The target is a response regulator from the bacterium Spirosoma, possibly only one domain of it. Response regulators are the receiving half of bacterial two-component signalling systems.

Target sequence: MKVPAGSQTIVYIDSDHDDHFLIGTLFNEIAPERPVRYFSSAEPALAYLRQSEQQPFIILCEVMLRGMSGLELRETIQADEQLVKRCIPFIFMSNPVTQHLIEKAFGLTVQGFFEKSASRQQQKQELELIFKYWQTSYHPNRT

The binder is a nanobody, a single antibody domain that reaches its target mainly through three loops, CDR1 to CDR3. Its residues are numbered sequentially along the chain shown, not by an antibody scheme.

Starting nanobody: EVQLVESGGGLVQAGGSLRLSCVASGINIRNHHMAWYRQPPGNERDWVATIGQDEILYADSVKGRFTVSRDNAKNTLYLQMNSLEPEDTATYYCWDEDNQIWGQGTLVTVSS

Here is the predicted structure of the unmutated complex.
């Protein structure tokens, strides 16, 4: 028996503890029914993805993390045949945003790259756009 | 105030076992994501294991040798460490991810 219908969990990966709190208030406004799994570093997030029976709805990840970076995490996922076939949307949310970072991220076939906004309203609008797209888009990890 | 207090560290020979405890006070850790981290001498703090309501996760370096568990009645997190190696030498810290609170650490030394 596969997991229940629909991927529900938001995975949020960011070493900045204050960002967990702030974005959590937005998740509660936009998608209060979705569980959120927060990680402060890439390694436990990677173990979660490999070992958890739950299928995440989406991974939102900061590029700059302590230890393994967000880019290194994405690269590791791409090299892991079991993780790649799960087709979980992987989206960077980062500041600053440079052309170099964008090129590296899309070279690793991420599903989006968004600037972390200083404005709560702007960040909310970005998250609404991301969630609406992936809620309505057909995606292979929906069963 | 909220506290996490680790104990059970000490000196052990390679191949030996130790059991660490982390007693929580001022909060109830039931269903929290609780974790063990370790800091080898002169290095950064490394993730070891996490236990949540429906998940148990291990770092590759300890998988199969370490077991994390908790006793909700005692409000206590445990780390059973078997087949210890000198590379496991570190200060071990308890972490409550939900409350973002660290313990004070307990030193584990594994000798050859």
């Amino acid at each position: 028996m596969k997991v229940p219908a629909g991927s529900q969990t938001i995975v949020y990966i960011d070493s900045d503890h204050d960002d967990h709190f702030l974005i959590g208030t937005l998740f509660n406004e936009i998608a209060p029914e979705r569980p959120v799994r927060y990680f402060s570093s890439a390694e436990p997030a990677l173990a979660y993805l490999r070992q958890s029976e739950q299928q995440p709805f989406i991974i939102l990840c900061e590029v700059m993390l302590r230890g393994m970076s967000g880019l290194e995490l994405r690269e590791t996922i791409q090299a892991d045949e079991q993780l790649v076939k799960r087709c979980i949307p992987f989206i960077f949310m980062s500041n600053p945003v440079t052309q170099h970072l964008i090129e590296k991220a899309f070279g690793l076939t991420v599903q989006g790259f968004f600037e972390k906004s200083a404005s709560r309203q702007q960040q909310k609008q970005e998250l609404e756009l991301i969630f609406k797209y992936w809620q309505t888009s057909y995606h292979p990890n929906r069963t | 105030e909220v506290q996490l207090v680790e104990s059970g560290g000490g000196l052990v020979q390679a191949g030996g076992s130790l059991r660490l405890s982390c007693v929580a006070s001022g909060i109830n850790i039931r269903n929290h994501h609780m974790a063990w981290y370790r800091q080898p001498p002169g290095n950064e703090r490394d993730w070891v294991a996490t236990i949540g309501q429906d998940e148990i996760l291990y770092a590759d370096s300890v998988k199969g040798r370490f077991t994390v568990s908790r006793d909700n009645a005692k409000n206590t997190l445990y780390l059973q460490m078997n087949s210890l190696e000198p590379e496991d030498t570190a200060t071990y810290y308890c972490w409550d991810e939900d409350n973002q609170i660290w313990g004070q650490g307990t030193l584990v030394t594994v000798s050859s």

In the starting model, the nanobody sat over a strand and two helices of the target. Its Trp47 (framework) and Leu57 (CDR2) covered one helix, with Trp47 against the target's Glu43, Pro44 and Ala47, and Leu57 against Ala47, Tyr48 and Gln51. Three binder residues converged on the target's Arg37, at the strand: His33 (CDR1) through a hydrogen bond and direct contact, and Glu55 (CDR2) and Glu97 (CDR3) through salt bridges. Glu55 also touched the target's Tyr48. At the other edge, Gln100 (CDR3) contacted and hydrogen-bonded the target's His17, on the second helix.

The structures here are models, and whether each change helped or hurt binding was likewise computed, with no experiment to confirm it. Each design was compared with the parent, meaning the best design up to that point.

Design 1: Leu57 to Tyr

The first mutation was in CDR2, where the parent's Leu57 lay against Ala47, Tyr48 and Gln51 on the target helix. Tyrosine is larger, aromatic and carries a hydroxyl group.

The predicted effect was strongly negative, and the parent stayed as it was. The model gave no trustworthy placement of the complex, so no new contacts can be read from it. Tyrosine's extra bulk was probably too much for the space leucine had filled.

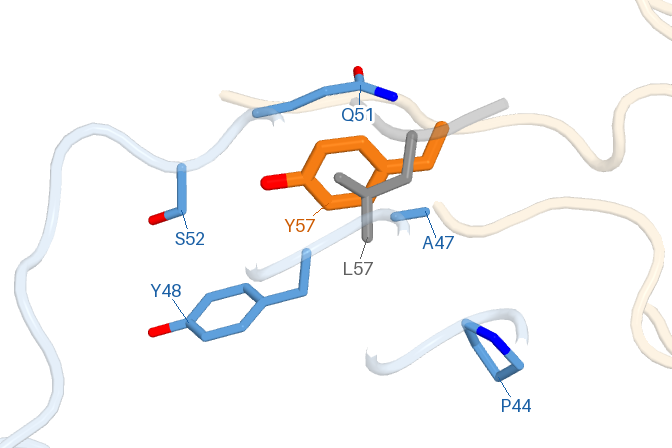
Leu57 to Tyr, with the old side chain in gray, the new one in orange and the target's Pro44, Ala47, Tyr48, Gln51 and Ser52 in blue. These views use one predicted model apiece and draw its polar contacts as dashes; the discussion ignores those that don't recur across predictions.

Design 2: Glu55 to Asp

Glu55, also in CDR2, formed a salt bridge with the target's Arg37 and touched its Tyr48. Aspartate keeps the negative charge on a side chain shorter by one carbon.

Predicted affinity was higher, and Asp55 was carried forward into the parent. The listed contacts were unchanged: Asp55 still paired with Arg37 and still touched Tyr48. They therefore don't explain the gain, though the shorter acid may simply suit the spacing better.

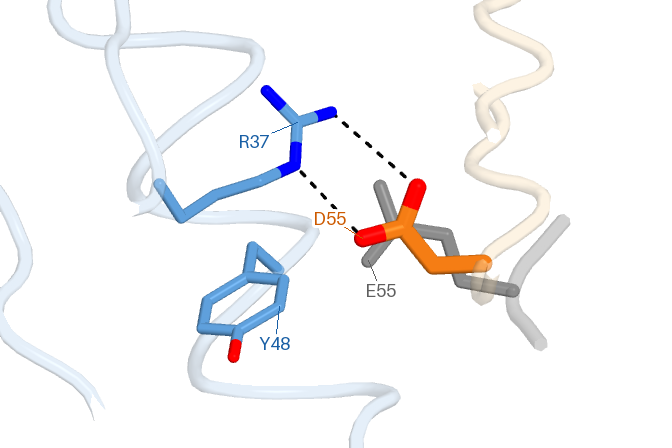
Glu55 to Asp, with the target's Arg37 and Tyr48.

Design 3: Leu57 to Met

This mutation returned to Leu57, still resting on the target's Ala47, Tyr48 and Gln51. Methionine is also apolar, but longer and more flexible.

The predicted effect was negative, so leucine was kept. Met57 touched the same three target residues, but the whole pose shifted. The binder's Glu44 now met the target's Arg66, and Glu97 reached Tyr38, touching it and hydrogen-bonding its backbone. In exchange, a hydrogen bond from the backbone of the binder's Tyr58 to Gln51 was lost, as was Gln100's contact with His17. Methionine's different shape may have prompted the shift.

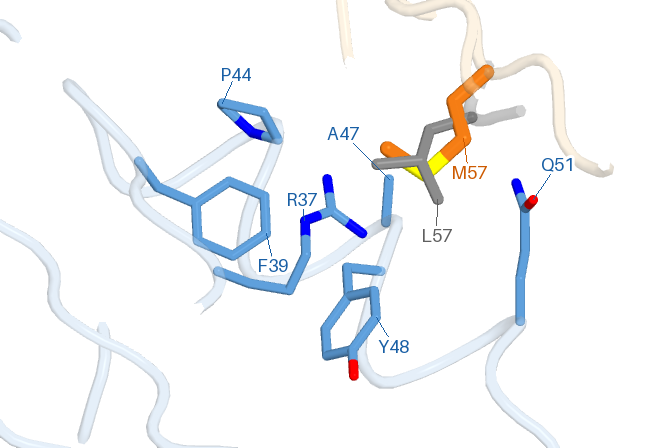
Leu57 to Met, with the target's Arg37, Phe39, Pro44, Ala47, Tyr48 and Gln51.

Design 4: Trp95 to His

Trp95 sits at the start of CDR3, and in the parent it made no lasting contact with the target. Histidine is smaller and polar, and can hydrogen-bond.

Predicted affinity was higher, and His95 joined Asp55 in the parent. His95 hydrogen-bonded the target's Ser40. Around it, the binder's Tyr37 gained a hydrogen bond to Ser41, and Glu97 came to rest against Phe39. The backbone hydrogen bond to Gln51 now came from Ile56 instead of Tyr58. The likely reason is that a bulky apolar side chain with no partner gave way to a polar one that had found one.

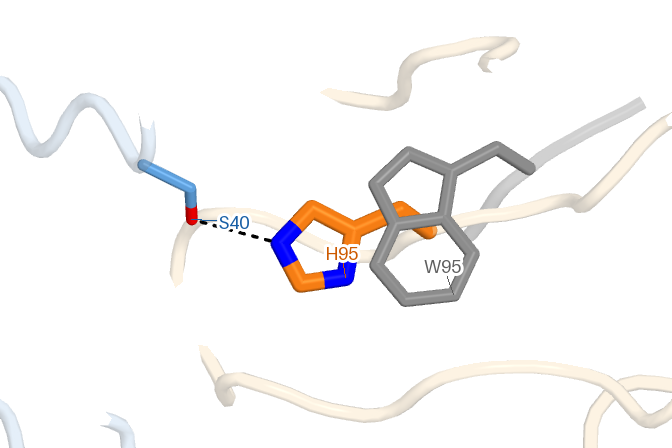
Trp95 to His, with the target's Ser40.

Design 5: Leu57 to Trp

Leu57 was again the site, with its contacts to the target's Ala47, Tyr48 and Gln51 intact. Tryptophan is the largest of the natural side chains.

The model put predicted affinity far lower, and the parent was unchanged. No dependable arrangement of the two proteins emerged, so there were no new contacts to interpret. As with tyrosine, excess size is the plainest explanation.

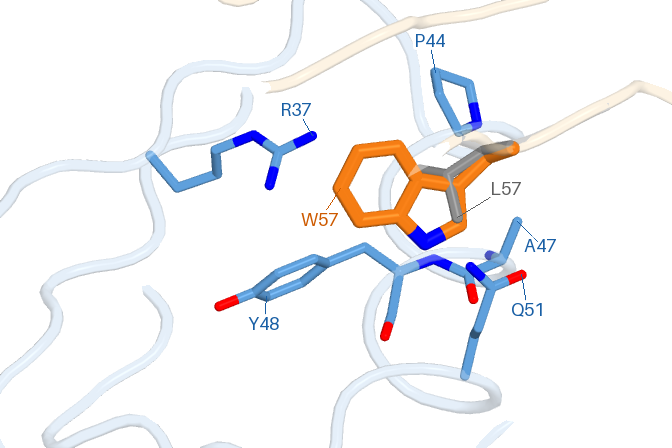
Leu57 to Trp, the variant laid onto the earlier design's pose, with the target's Arg37, Pro44, Ala47, Tyr48 and Gln51.

Design 6: Ile56 to Phe

Ile56, next door in CDR2, met the target through its backbone, which hydrogen-bonded Gln51. Phenylalanine swaps one apolar side chain for a larger, aromatic one.

The predicted effect was neutral, and isoleucine was retained. The backbone hydrogen bond to Gln51 survived. Elsewhere, Tyr37 of the binder gained a hydrogen bond to the target's Ser40, while Gln100 lost its own to the same residue. With the backbone doing the work, the change of apolar side chain probably mattered little.

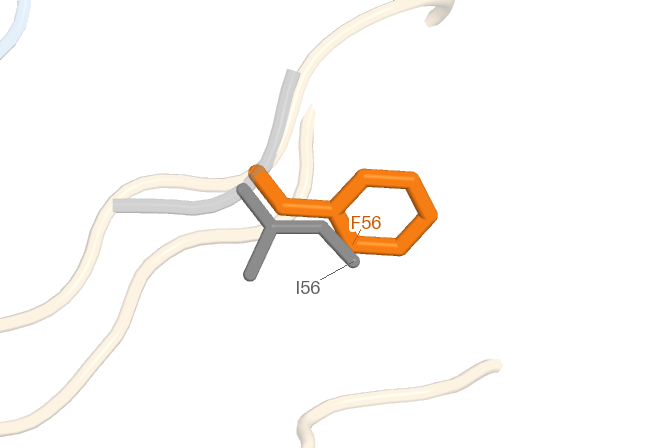
Ile56 to Phe, where no target residue is close enough to be drawn.

Design 7: Leu57 to Asn

In the parent, Leu57 still covered the target's Ala47, Tyr48 and Gln51. Asparagine is not far from leucine in size, but it is polar.

Predicted affinity was much lower, and leucine stayed. The complex could not be placed with confidence, leaving the new side chain's surroundings unknown. Here polarity is the likelier fault, since asparagine gives up the apolar surface that leucine offered.

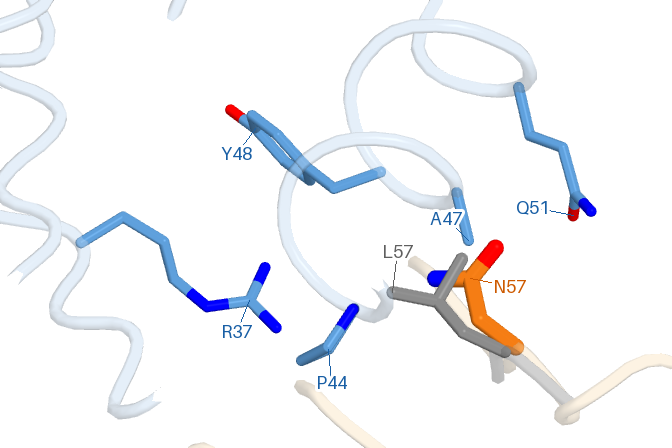
Leu57 to Asn, with the target's Arg37, Pro44, Ala47, Tyr48 and Gln51.

Design 8: His33 to Tyr

His33, in CDR1, hydrogen-bonded the target's Arg37 and lay against it. Tyrosine is also aromatic and able to hydrogen-bond, but it is larger.

A large negative effect was predicted, and His33 remained in the parent. The model offered no reliable pose, so it can't be said whether Tyr33 would have reached Arg37. Because tyrosine shares much of histidine's chemistry, its greater size is a reasonable suspect.

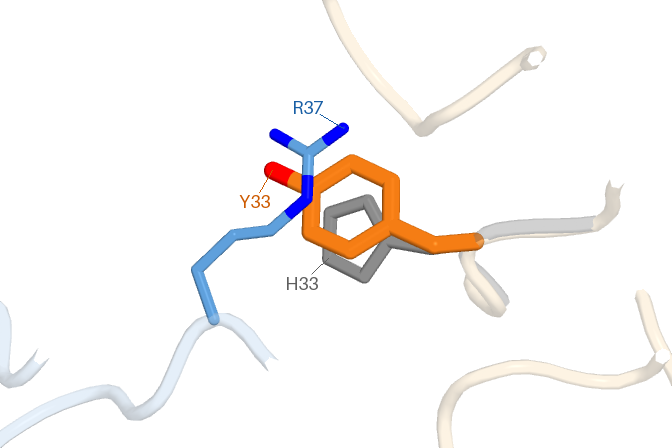
His33 to Tyr, the variant laid onto the earlier design's pose, with the target's Arg37.

Design 9: Asp98 to Thr

Asp98, in CDR3, made only slight contact with the target's Tyr38. Threonine is of similar size and still polar, but uncharged.

Predicted affinity fell a long way, and Asp98 was kept. Thr98 had no lasting contact with the target. Further off, His95 lost its hydrogen bond to Ser40 and Gln100 lost one to His20, while the backbone hydrogen bond to Gln51 passed from Ile56 back to Tyr58. The missing negative charge may be the cause, although Asp98's own contact was too slight to account for so large a drop.

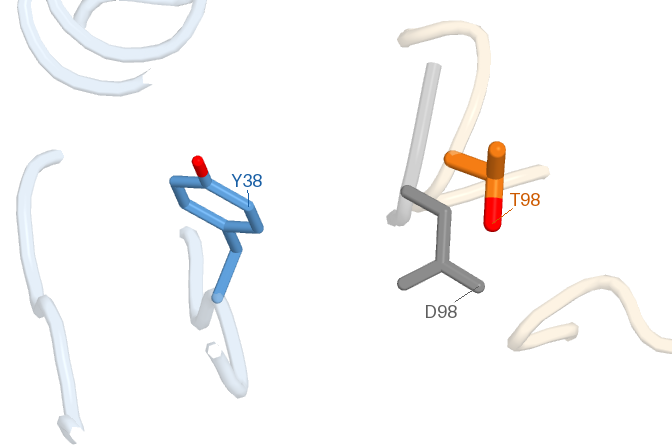
Asp98 to Thr, with the target's Tyr38.

Design 10: Leu57 to Thr

The mutation went back to Leu57 and its apolar contact with the target helix at Ala47, Tyr48 and Gln51. Threonine is smaller and carries a hydroxyl group.

The predicted effect was strongly negative, and the parent kept its leucine. Once more the model did not settle on a believable pose, so no contacts can be compared. Threonine offers less apolar surface than leucine, which probably left this patch poorly covered.

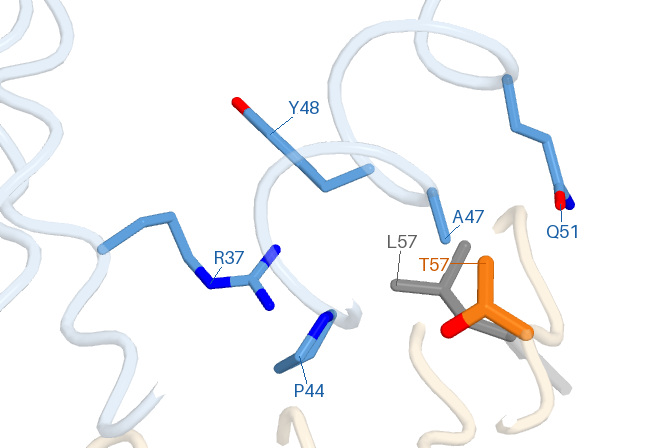
Leu57 to Thr, with the target's Arg37, Pro44, Ala47, Tyr48 and Gln51.

Design 11: Asp98 to Ser

Asp98 was still at the margin of the target's Tyr38. Serine, like threonine, is polar and uncharged, but smaller.

Predicted affinity was again far lower, and the aspartate stayed. Ser98 made no steady contact with the target. Three hydrogen bonds also disappeared: Tyr37 to Ser41, His95 to Ser40, and the one from Ile56's backbone to Gln51. Both uncharged replacements failed in the model, which fits a need for the negative charge, though the contacts show no direct partner for it.

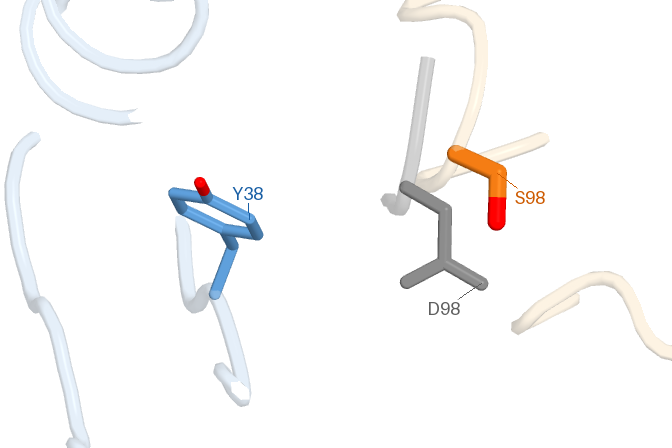
Asp98 to Ser, with the target's Tyr38.

Design 12: Glu97 to Tyr

By this stage the parent's Glu97, in CDR3, lay against the target's Phe39 and hydrogen-bonded both the backbone and the side chain of Ser40. Tyrosine is larger and aromatic, with a hydroxyl group in place of the acid.

The predicted effect was large and negative, so Glu97 was retained. No credible pose came out, and the fate of those contacts is unknown. Tyrosine lacks glutamate's charge and takes up more room, and either could be to blame.

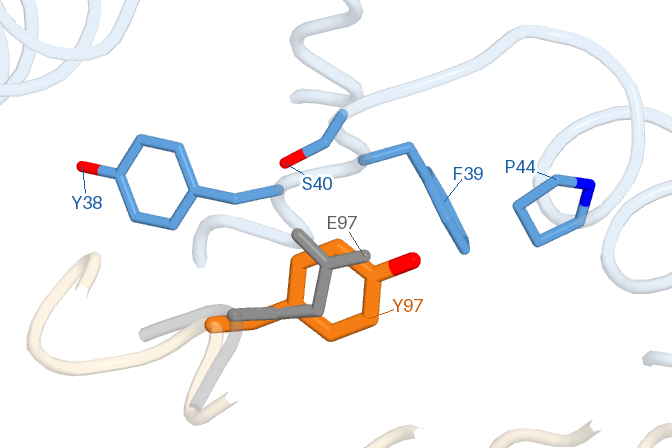
Glu97 to Tyr, the variant laid onto the earlier design's pose, with the target's Tyr38, Phe39, Ser40 and Pro44.

Design 13: Asp55 to Glu

This mutation restored the starting residue at position 55, now alongside His95. The parent's Asp55 held a salt bridge with the target's Arg37.

Predicted affinity was lower, and Asp55 stayed. Glu55 kept the salt bridge and even added contact with Tyr48, but the hydrogen bond from Ile56's backbone to Gln51 was lost. The longer acid may have disturbed its neighbour. The shorter one was thus preferred in both comparisons.

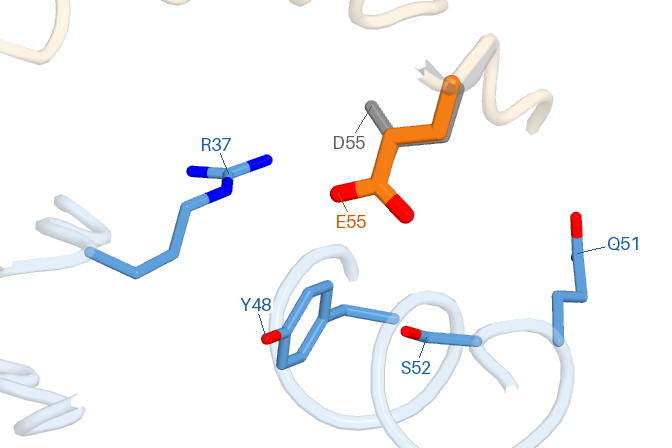
Asp55 to Glu, with the target's Arg37, Tyr48, Gln51 and Ser52.

Design 14: Ile56 to Thr

Ile56 contributed its backbone hydrogen bond to the target's Gln51. Threonine is smaller and more polar than isoleucine.

The model predicted a large loss of affinity, and isoleucine was kept. The hydrogen bond was gone, leaving Thr56 only grazing Gln51. Phenylalanine had been tolerated here, so an apolar side chain may help hold this stretch in place, but the lost contact seems small for so large an effect.

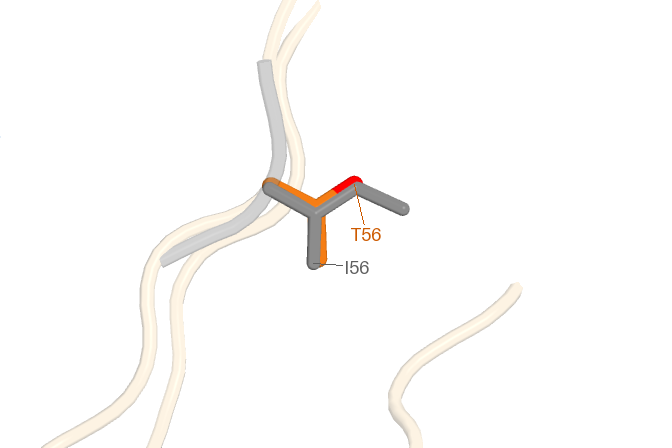
Ile56 to Thr, where no target residue is close enough to be drawn.

Design 15: Gln100 to Phe

Gln100, in CDR3, touched the target's His17 and His20 and hydrogen-bonded His20 and Ser40. Phenylalanine cannot make side-chain hydrogen bonds like these, but it brings a broad aromatic ring.

The predicted effect was positive, and Phe100 was carried forward with Asp55 and His95. Phe100 rested against Ser15, Asp16, His17 and His20, and the backbones of Glu97 and Asp98 both gained hydrogen bonds to His20. Wider contact, partly with the aromatic rings of the two histidines, probably outweighed the lost polar bonds.

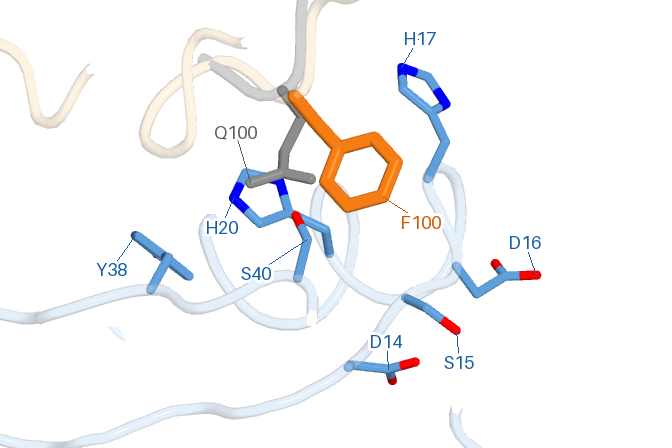
Gln100 to Phe, with the target's Asp14, Ser15, Asp16, His17, His20, Tyr38 and Ser40.

Design 16: Leu57 to Val

Leu57 still covered the target's Ala47, Tyr48 and Gln51 in the new parent. Valine is apolar too, but shorter.

Predicted affinity was far lower, and leucine remained. Val57 touched Ala47 and Gln51 but no longer Tyr48, and the hydrogen bond from Glu97's backbone to His20 was also lost. The shorter side chain probably could not cover the whole patch.

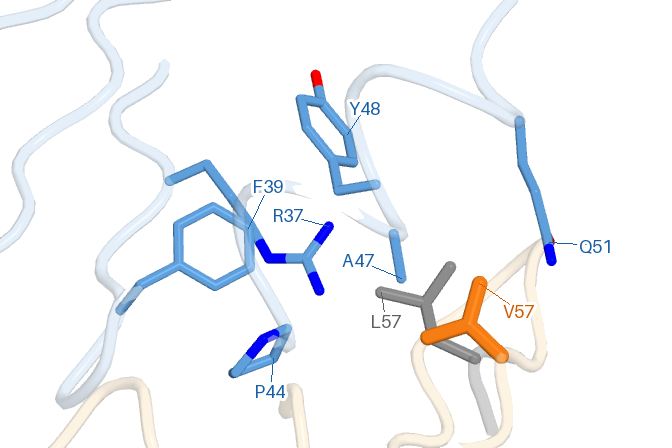
Leu57 to Val, with the target's Arg37, Phe39, Pro44, Ala47, Tyr48 and Gln51.

Design 17: His95 to Thr

His95, carried in the parent since it replaced tryptophan, hydrogen-bonded the target's Ser40. Threonine can also hydrogen-bond, but it is smaller and has no ring.

The predicted effect was strongly negative, and His95 stayed. Thr95 found no steady partner on the target. Phe100 picked up contacts with Phe21 and Tyr38, but Glu97 lost its contact with Phe39, and the backbone hydrogen bonds from Glu97 and Asp98 to His20 vanished. Threonine was probably too small to replace histidine's link to Ser40.

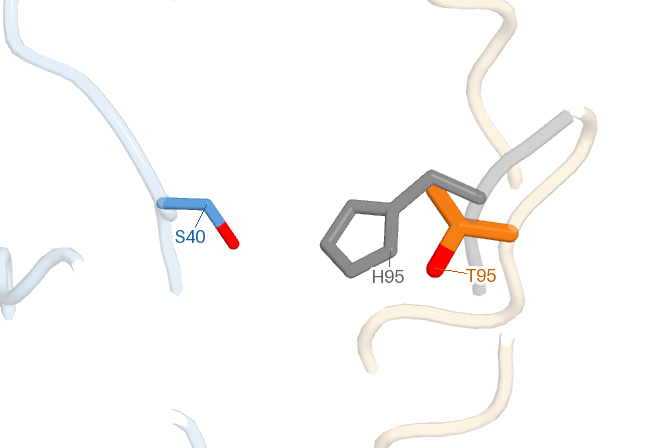
His95 to Thr, with the target's Ser40.

Design 18: Leu57 to Ile

The last mutation was again at Leu57, against the target's Ala47, Tyr48 and Gln51. Isoleucine has the same atoms as leucine, branched at a different point.

Predicted affinity was lower, and the parent was left unchanged. Ile57 kept all three contacts and added Pro44, so the contacts don't explain the result. The difference in shape is the only obvious candidate.

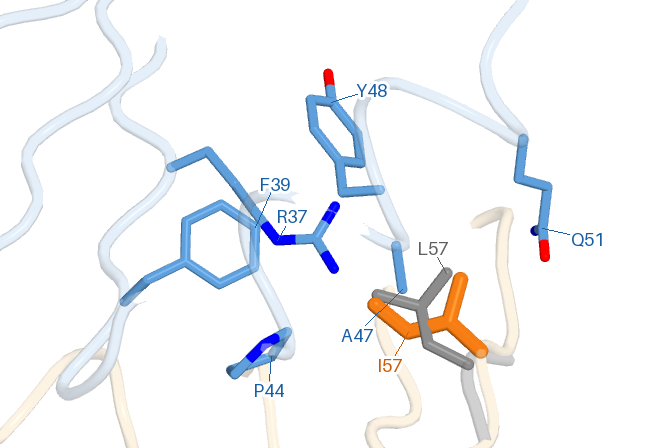
Leu57 to Ile, with the target's Arg37, Phe39, Pro44, Ala47, Tyr48 and Gln51.

The best design overall was therefore the parent that went into this last comparison, carrying Glu55 to Asp, Trp95 to His and Gln100 to Phe. Its predicted affinity was far higher than that of the starting nanobody, and its modelled interface was confident.

Final nanobody: EVQLVESGGGLVQAGGSLRLSCVASGINIRNHHMAWYRQPPGNERDWVATIGQDDILYADSVKGRFTVSRDNAKNTLYLQMNSLEPEDTATYYCHDEDNFIWGQGTLVTVSS

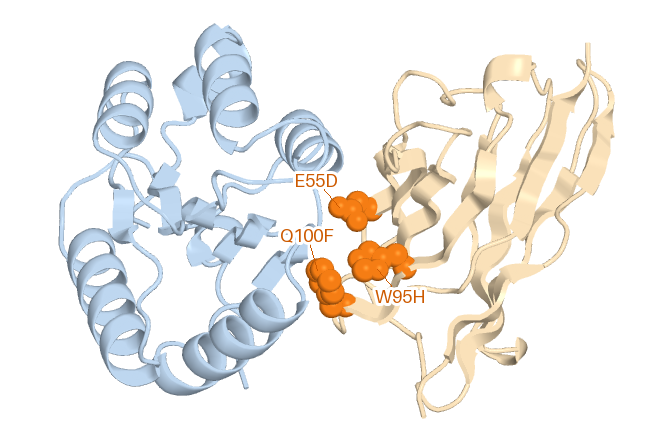
The whole final complex, with the target in pale blue, the binder in pale orange and the side chains that differ from the start as orange spheres.

What this target wants from a binder

The predictions favor leucine at binder position 57, against the target's Ala47, Tyr48 and Gln51. Every replacement tried there lost predicted affinity, whether larger, smaller, polar or merely reshaped, so this position is best left alone.

Around the target's Arg37, they favor a short acid at position 55 and histidine at 33, where tyrosine fared badly. Near Ser40, they favor histidine at 95 over both tryptophan and threonine, and glutamate at 97 over tyrosine, the only alternative tried.

Beside His17 and His20, an aromatic side chain at position 100 looked better than a polar one, though phenylalanine was the only aromatic tested. Position 98 appears to need its aspartate, since both uncharged substitutes did poorly, but the reason remains uncertain. Position 56 accepted either isoleucine or phenylalanine and not threonine, which suggests keeping it apolar.

Trp47 covered Glu43, Pro44 and Ala47 throughout but was never varied, so its importance is presumed, not tested. The final model also places the binder's Arg45 near the target's Arg66, two like charges that would be expected to repel. No mutation explored that spot.

In short, the predictions favor keeping the apolar cover on the helix, the acids at 55, 97 and 98, and the histidines at 33 and 95. They advise against forcing bulk into position 57 or removing charge from position 98.